# Mutations in an antibody Fv against a Pseudomonas carrier domain-containing protein

Target, a carrier domain-containing protein from Pseudomonas: MSNTDRLIKVFSTTVGRELNREELTGGNLISSLGLNSIDALQLLIQVETEFGFNIEDEELSIDLVDSLERLETFVAGKQPVRTA

Starting Fv, with heavy chain (HC) and light chain (LC) each numbered sequentially: VH: QVQLVQSGAEVKKPGASVKVSCKAFGYSFTYRLIHWVRQAPGQGLEWVGWILPEDGMTNYAQKFQGRVTMTRDTSISTAYMELSRLRSDDTAVYYCARLKLGRYFKAIWGQGTMVTVSS VL: DIQMTQSPSSVSASVGDRVTIACRASESIGNSLNWYQQRPGKAPQLLIYAASNLQSGVPSRFSGSGSGTDFTLTINSLQPEDFATYYCQQSNILTTTFGGGTKLEIK

This is the structural model for those sequences.
Amino acid sequence: MSNTDRLIKVFSTTVGRELNREELTGGNLISSLGLNSIDALQLLIQVETEFGFNIEDEELSIDLVDSLERLETFVAGKQPVRTA
Amino acid sequence: QVQLVQSGAEVKKPGASVKVSCKAFGYSFTYRLIHWVRQAPGQGLEWVGWILPEDGMTNYAQKFQGRVTMTRDTSISTAYMELSRLRSDDTAVYYCARLKLGRYFKAIWGQGTMVTVSS
Amino acid sequence: DIQMTQSPSSVSASVGDRVTIACRASESIGNSLNWYQQRPGKAPQLLIYAASNLQSGVPSRFSGSGSGTDFTLTINSLQPEDFATYYCQQSNILTTTFGGGTKLEIK
Repeated sequence: MSNTDRLIKVFSTTVGRELNREELTGGNLISSLGLNSIDALQLLIQVETEFGFNIEDEELSIDLVDSLERLETFVAGKQPVRTA
Repeated sequence: QVQLVQSGAEVKKPGASVKVSCKAFGYSFTYRLIHWVRQAPGQGLEWVGWILPEDGMTNYAQKFQGRVTMTRDTSISTAYMELSRLRSDDTAVYYCARLKLGRYFKAIWGQGTMVTVSS
Repeated sequence: DIQMTQSPSSVSASVGDRVTIACRASESIGNSLNWYQQRPGKAPQLLIYAASNLQSGVPSRFSGSGSGTDFTLTINSLQPEDFATYYCQQSNILTTTFGGGTKLEIK
């Protein structure tokens, strides 16, 4: 599964229904999905669990879950980087 | 250094109110729940409630509903707990805490604030 | 609210003993349970999170087990510094509650 597919699954679990990529296009996802601040914190915890990394205190922001693209970039940045 | 620093000890009479402060250092205050937990002398830990500093959302233990108010001032990274209509059995050490969330999230406790309610 | 019941309320044991402390939740909490140690006059300190994970710096003689409603803290080969009160805490983000505590006294 791609990172995107895994993130869509995390959002779907939080919202309680299957979401498609088009529903998650653009920003303002917290508002457009009818979520509150606690739901946003729960999403961040679920991302940590799904991808097996720790969100540092300095990185924690509700803005991370407000855009699928931003969250995709964040998750990609937490994965190990291979160098030659 | 991540830490929570609380206001000093208070002595109050029955029927009064007390407001305890909890100042956060070394992390982004806005997005982490602040819990309040109290402990009467010789007794166990009792959860009072939490506040989310970002929007001021609160959740109080049923026992304290109607007597406790939690607020914050994000400009100075400070949370507050106010308990009204004090009784002698409210005598306790009051802790603020950033309790364990997520896989590796560190639990941080304030030093505690002794509130004594006596006639 | 989820009720957390700890047993025993106190225990007397000798250095070298194995001590087991139980905690029961009034409804299933999965593995969302923490164990704390509190020495007199100090704030509580985390020992175990998510039922069985040892917090960094905690000696390996401490262990946690259980899931759902029944949880156990075990201290294997008790040491003099383990004299303290121990609390379980359910760690649900929406609410939290503590067990009543278990006071461990060294004979």

All structures and outcomes here were computed rather than measured, and real binding may differ.

Round 1. HC arginine 32 was changed to glycine, arginine 98 to lysine and glycine 102 to leucine. Both arginines had formed salt bridges with target Asp57, Arg32 had also contacted target Leu60, and Gly102 had grazed target Ile45. The combination was predicted to be neutral, leaving the starting design as the reference. The pose shifted and both bridges disappeared, perhaps offset by HC Leu102 against Ile45 and hydrogen bonds from HC Glu54 to target Ser61 and Ile62.

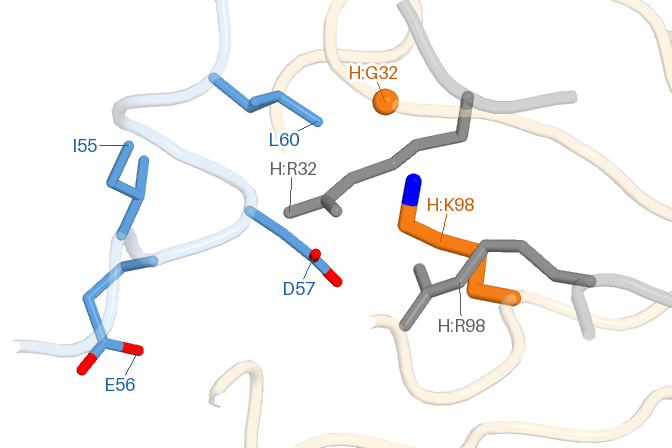
HC arginine 32 to glycine and arginine 98 to lysine near target Asp57 and Leu60, with old side chains gray, new ones orange and target residues blue. Only one of the repeated predictions is pictured each time, with dashes for its possible hydrogen bonds; some don't hold up in repeat predictions, and the text doesn't count them.

Round 2. HC arginine 32, which contacted target Asp57 and Leu60, was mutated to histidine. The variant was superior by the score and became the reference. His32 gave up the salt bridge but stayed against Leu60, while HC Phe105 gained contact with target Ile55. A compact ring may have fitted better than the long arginine.

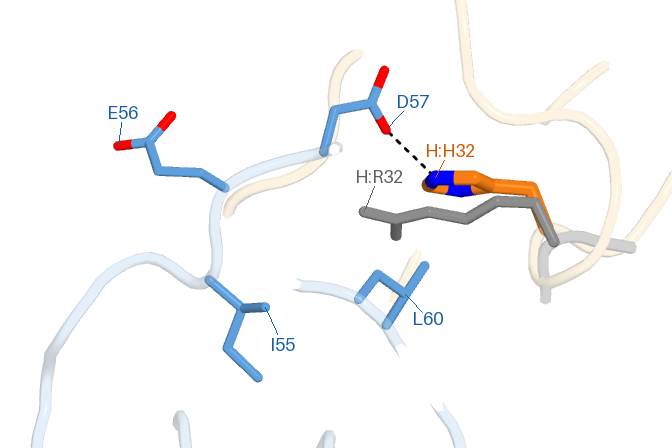
HC arginine 32 to histidine, with target Asp57 and Leu60.

Round 3. HC tyrosine 104, lying against target Glu48, Gly52, Phe53 and Asn54, was changed to phenylalanine. The prediction was neutral, and the reference stood. The ring kept these contacts except Gly52, and HC Phe105 left target Ile55. The hydroxyl apparently contributed little.

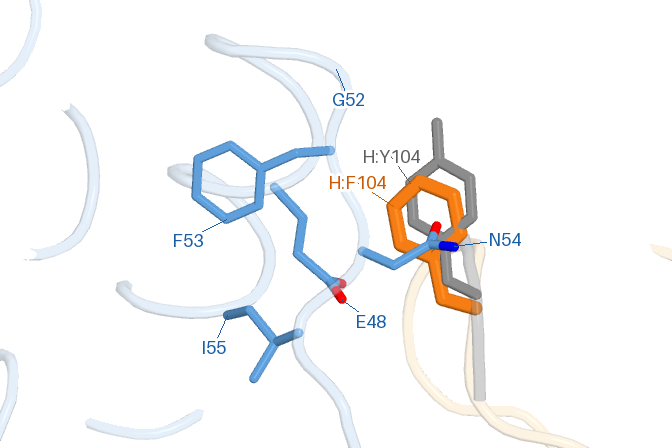
HC tyrosine 104 to phenylalanine, with target Glu48, Phe53 and Asn54.

Round 4. HC leucine 33, which rested on target Leu41, was mutated to proline. This was predicted to be beneficial and was carried forward. Pro33 still touched Leu41, so the benefit was probably indirect: HC Arg103 gained a hydrogen bond to target Asn54 and HC Tyr104 reached target Glu56, although HC Leu52 left target Ile38.

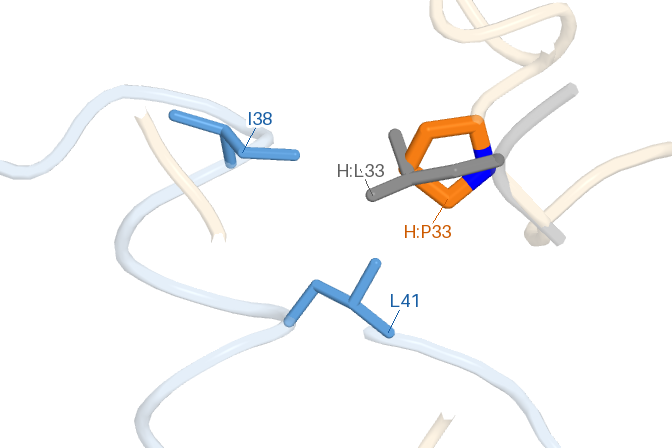
HC leucine 33 to proline, with target Ile38 and Leu41.

Round 5. HC proline 33 was changed to isoleucine, HC arginine 103 to lysine and LC isoleucine 93 to tyrosine. Pro33 had touched target Leu41, Arg103 had hydrogen-bonded to target Glu48, Phe53 and Asn54, and Ile93 had contacted target Ile38, Leu41 and Gln42. Inferior by the score, the variant was dropped. Ile33 and Tyr93 touched Ile38 but not Leu41, and Lys103 merely brushed Glu48. Losing arginine's hydrogen bonds was a plausible cause, though no mutation was isolated.

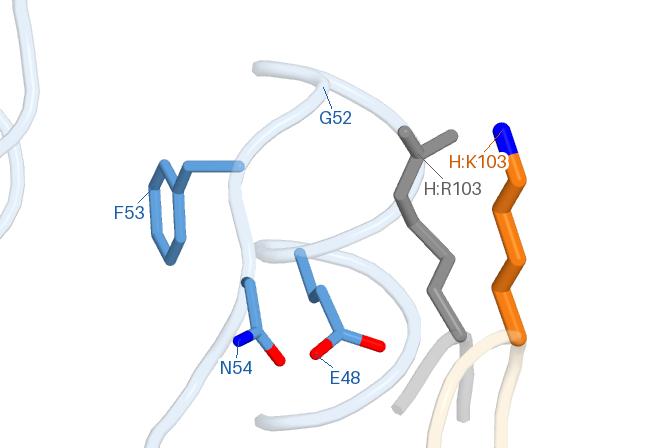
HC arginine 103 to lysine, with target Glu48, Phe53 and Asn54.

Round 6. HC tyrosine 104, by then against target Asn54 and Glu56, was mutated to lysine. The change was predicted to be beneficial and entered the reference. Lys104 preserved both contacts and added a salt bridge with Glu56. That charge pairing, unavailable to tyrosine or phenylalanine, likely explained the gain.

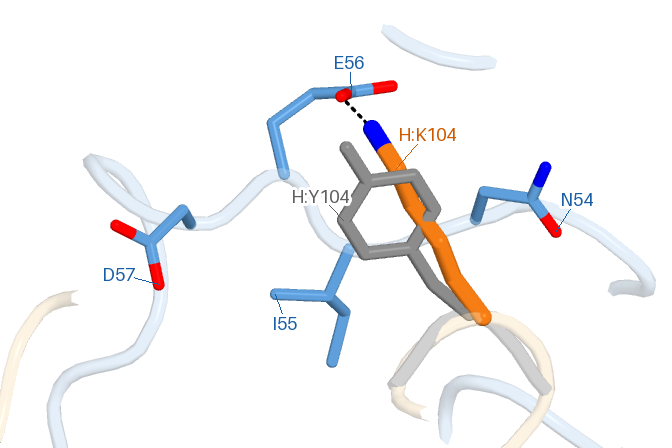
HC tyrosine 104 to lysine, with target Asn54 and Glu56.

Round 7. HC threonine 30, which had no consistent target contact, was changed to leucine. The variant scored about level with the reference and was not kept. Leucine did not engage the target either, presumably explaining the lack of effect.

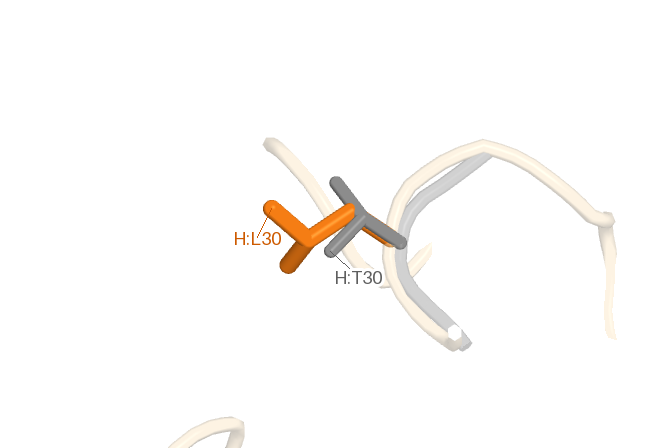
HC threonine 30 to leucine, with no target residue near enough to draw.

Round 8. HC tyrosine 31, which lay along target Leu60, Ser61 and Ile62, was mutated to methionine. The predicted effect was neutral, so tyrosine stayed. Met31 exchanged Ser61 for target Leu41, suggesting that a flexible hydrophobic chain could cover this largely nonpolar patch about as well as a ring.

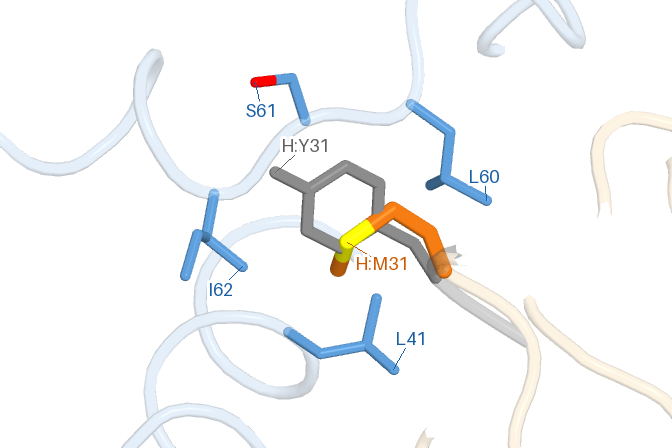
HC tyrosine 31 to methionine, with target Leu41, Leu60 and Ile62.

Round 9. HC tyrosine 27 was changed to lysine, proline 33 to glutamine and glutamate 54 to phenylalanine. Tyr27 had grazed target Asp57, Pro33 had rested on target Leu41, and Glu54 had skimmed target Ser37 and Ile62. The combination was superior by the score and became the reference. Phe54 settled against Ser37 and Ile62, whereas Lys27 made no lasting contact and Gln33 only brushed target Ile38. HC Ser28 and His32 formed new hydrogen bonds to the Asp57 backbone. Replacing a charge with a ring beside Ile62 may have helped, but the individual contributions were unresolved.

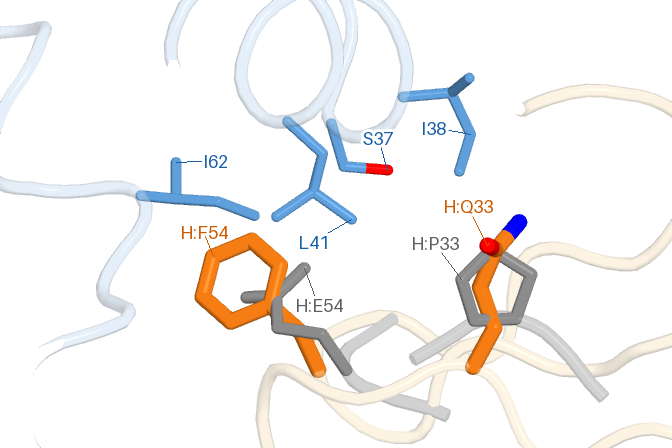
HC glutamate 54 to phenylalanine and proline 33 to glutamine, with target Ser37, Ile38, Leu41 and Ile62.

Round 10. HC glycine 102, in slight contact with target Ile45 and Glu48, was mutated to aspartate. This was predicted to be strongly deleterious and was discarded. Asp102 placed a negative charge near Glu48, and HC His32 and Lys100 lost their hydrogen bonds to the target backbone. Repulsion seemed a likelier cause than size, since the neutral variant of round 1 had carried leucine here.

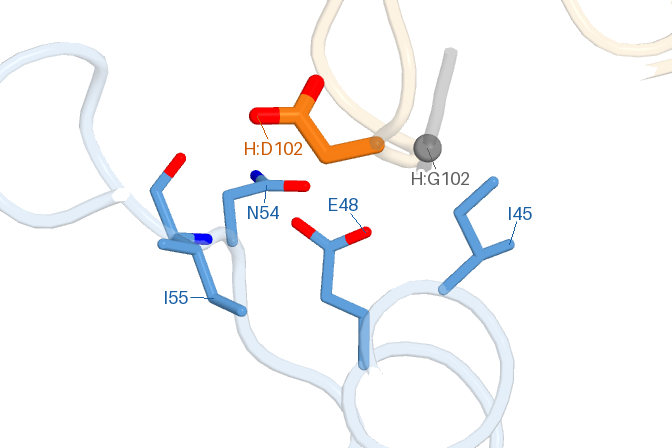
HC glycine 102 to aspartate, with target Ile45 and Glu48.

Round 11. HC tyrosine 31 was changed to phenylalanine, leucine 52 to aspartate and lysine 104 to proline. Tyr31 had covered target Leu60 through Ile62, Leu52 had contacted target Leu41, and Lys104 by then only grazed target Asn54. The variant was far inferior by the score and was rejected. Phe31 additionally reached target Leu44 and Val65, but Asp52 met target Ser37 instead of Leu41, Pro104 had no stable contact, and HC His32 lost target Asp57 and Leu60. A charge near nonpolar surface or a proline-constrained loop could have been responsible.

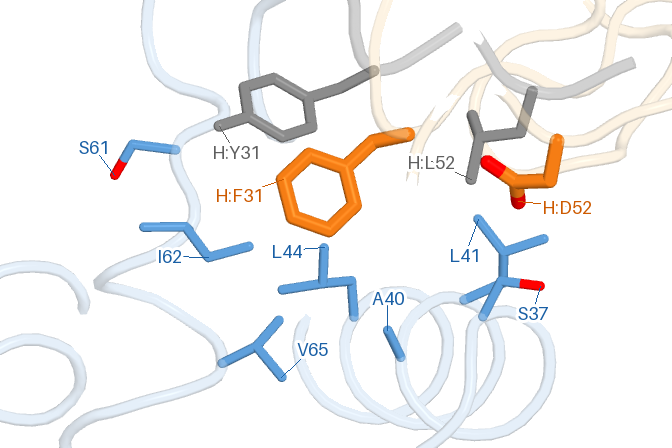
HC tyrosine 31 to phenylalanine and leucine 52 to aspartate, with target Ser37, Leu41, Leu44 and Ile62.

Round 12. HC lysine 100, salt-bridged to target Asp57 and hydrogen-bonded to the target Ile55 backbone, was mutated to arginine. Predicted to be neutral, the mutation was not retained. Arg100 maintained both interactions, bridged to target Glu48 and touched target Leu60. Either cation apparently supplied what mattered here.

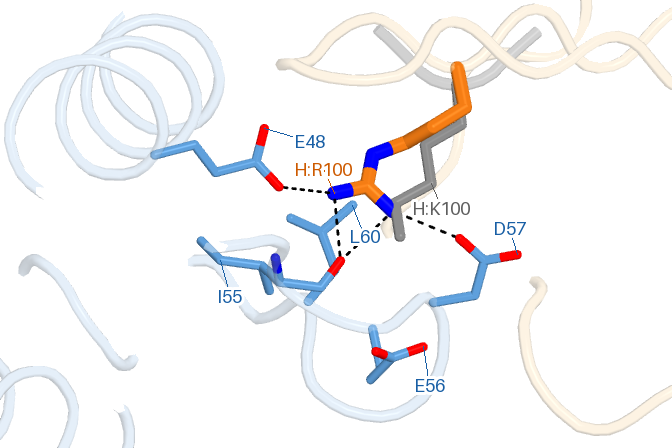
HC lysine 100 to arginine, with target Glu48, Ile55 and Asp57.

Round 13. HC serine 28, which touched target Asp57 and hydrogen-bonded to its backbone, was changed to threonine. The score was essentially unchanged, and serine remained. Thr28 lost the hydrogen bond but lay against both Asp57 and target Glu58, possibly an even trade.

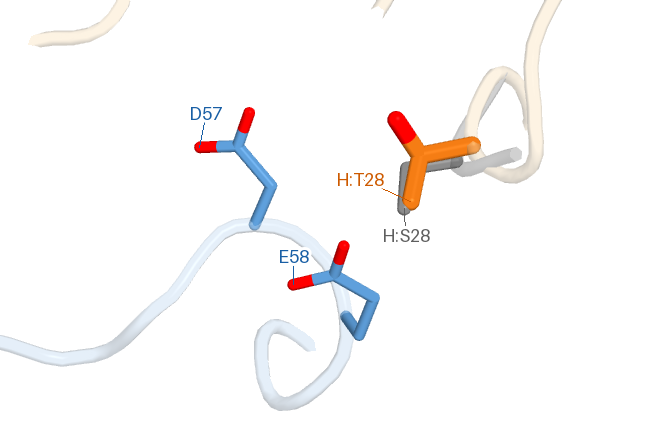
HC serine 28 to threonine, with target Asp57 and Glu58.

Round 14. LC leucine 94, which scarcely reached target Ile38, was mutated to tryptophan. This was predicted to be neutral, and the reference was kept. Trp94 made fuller contact with Ile38; the contacts did not explain why this brought no gain.

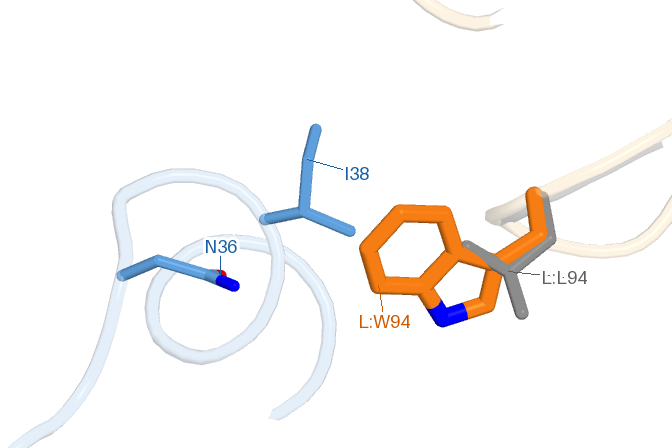
LC leucine 94 to tryptophan, with target Asn36 and Ile38.

Round 15. HC serine 28 was changed to asparagine, tyrosine 31 to phenylalanine and lysine 106 to asparagine. Ser28 had hydrogen-bonded to target Asp57, Lys106 had formed a salt bridge with it, and Tyr31 had covered target Leu60 through Ile62. The set was predicted to be deleterious and was dropped. Asn28 kept the hydrogen bond and Phe31 the ring contacts, but Asn106 disengaged and HC Lys100 lost its bond to target Ile55. Removing a positive charge near Asp57 may have caused the decline, although that mutation was not tested alone.

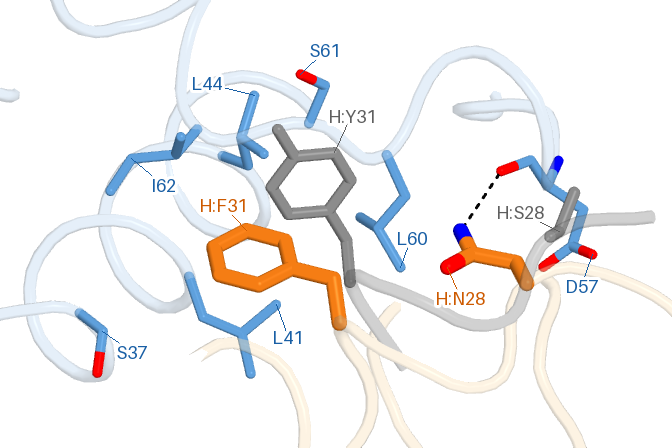
HC tyrosine 31 to phenylalanine and serine 28 to asparagine, with target Asp57, Leu60 and Ile62.

Round 16. HC tyrosine 31, against target Leu60 through Ile62, was mutated to phenylalanine alone. The variant was comparable by the score and was not adopted. Phe31 extended to target Ala40, Leu41 and Leu44, while HC Leu52 left Leu41. The hydroxyl appeared dispensable, pointing to the accompanying mutations as the likelier liabilities in rounds 11 and 15.

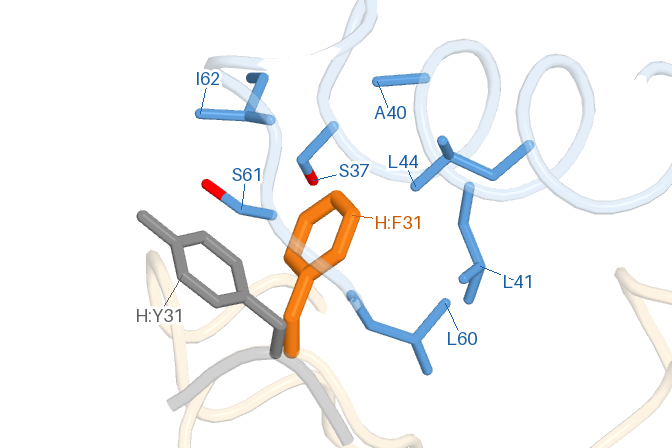
HC tyrosine 31 to phenylalanine, with target Ala40, Leu41, Leu44 and Leu60.

The best design overall came from round 9: VH: QVQLVQSGAEVKKPGASVKVSCKAFGKSFTYHQIHWVRQAPGQGLEWVGWILPFDGMTNYAQKFQGRVTMTRDTSISTAYMELSRLRSDDTAVYYCARLKLGRKFKAIWGQGTMVTVSS VL: DIQMTQSPSSVSASVGDRVTIACRASESIGNSLNWYQQRPGKAPQLLIYAASNLQSGVPSRFSGSGSGTDFTLTINSLQPEDFATYYCQQSNILTTTFGGGTKLEIK

It differed from the start by HC Lys27, His32, Gln33, Phe54 and Lys104, was far superior to it by the score, and had a confidently predicted interface.

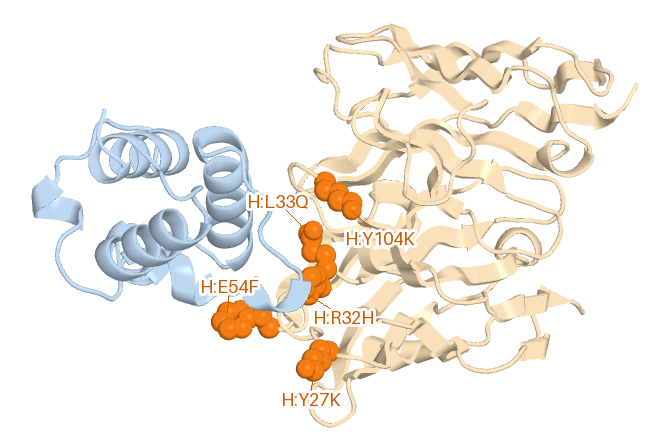
The final complex, with the target pale blue, the binder pale orange and side chains differing from the start as orange spheres.

The predictions favored positive charge and hydrogen-bond donors facing the target's acidic surface. HC Arg98, Lys100 and Lys106 paired with target Asp57, HC Ser28 and His32 bonded to its backbone, and HC Arg103 engaged target Glu48, Gly52 and Asn54. Histidine was nevertheless preferred to arginine at HC 32. Lysine was preferred to an aromatic at HC 104, although its salt bridge did not persist.

Hydrophobic side chains suited the nonpolar surface: HC Tyr31 and Phe54 around target Ile62, HC Leu52 on target Leu41, HC Leu101 on target Ile45, and HC Trp50, HC Met57 and LC Ile93 on target Ile38. HC 31 also accepted methionine or phenylalanine, but extra contact alone did not ensure a gain. The predictions most clearly disfavored an acid at HC 102, beside target Glu48. With less certainty, because these mutations came in groups, they also argued against aspartate at HC 52, proline at HC 104, and replacing HC Arg103 or Lys106.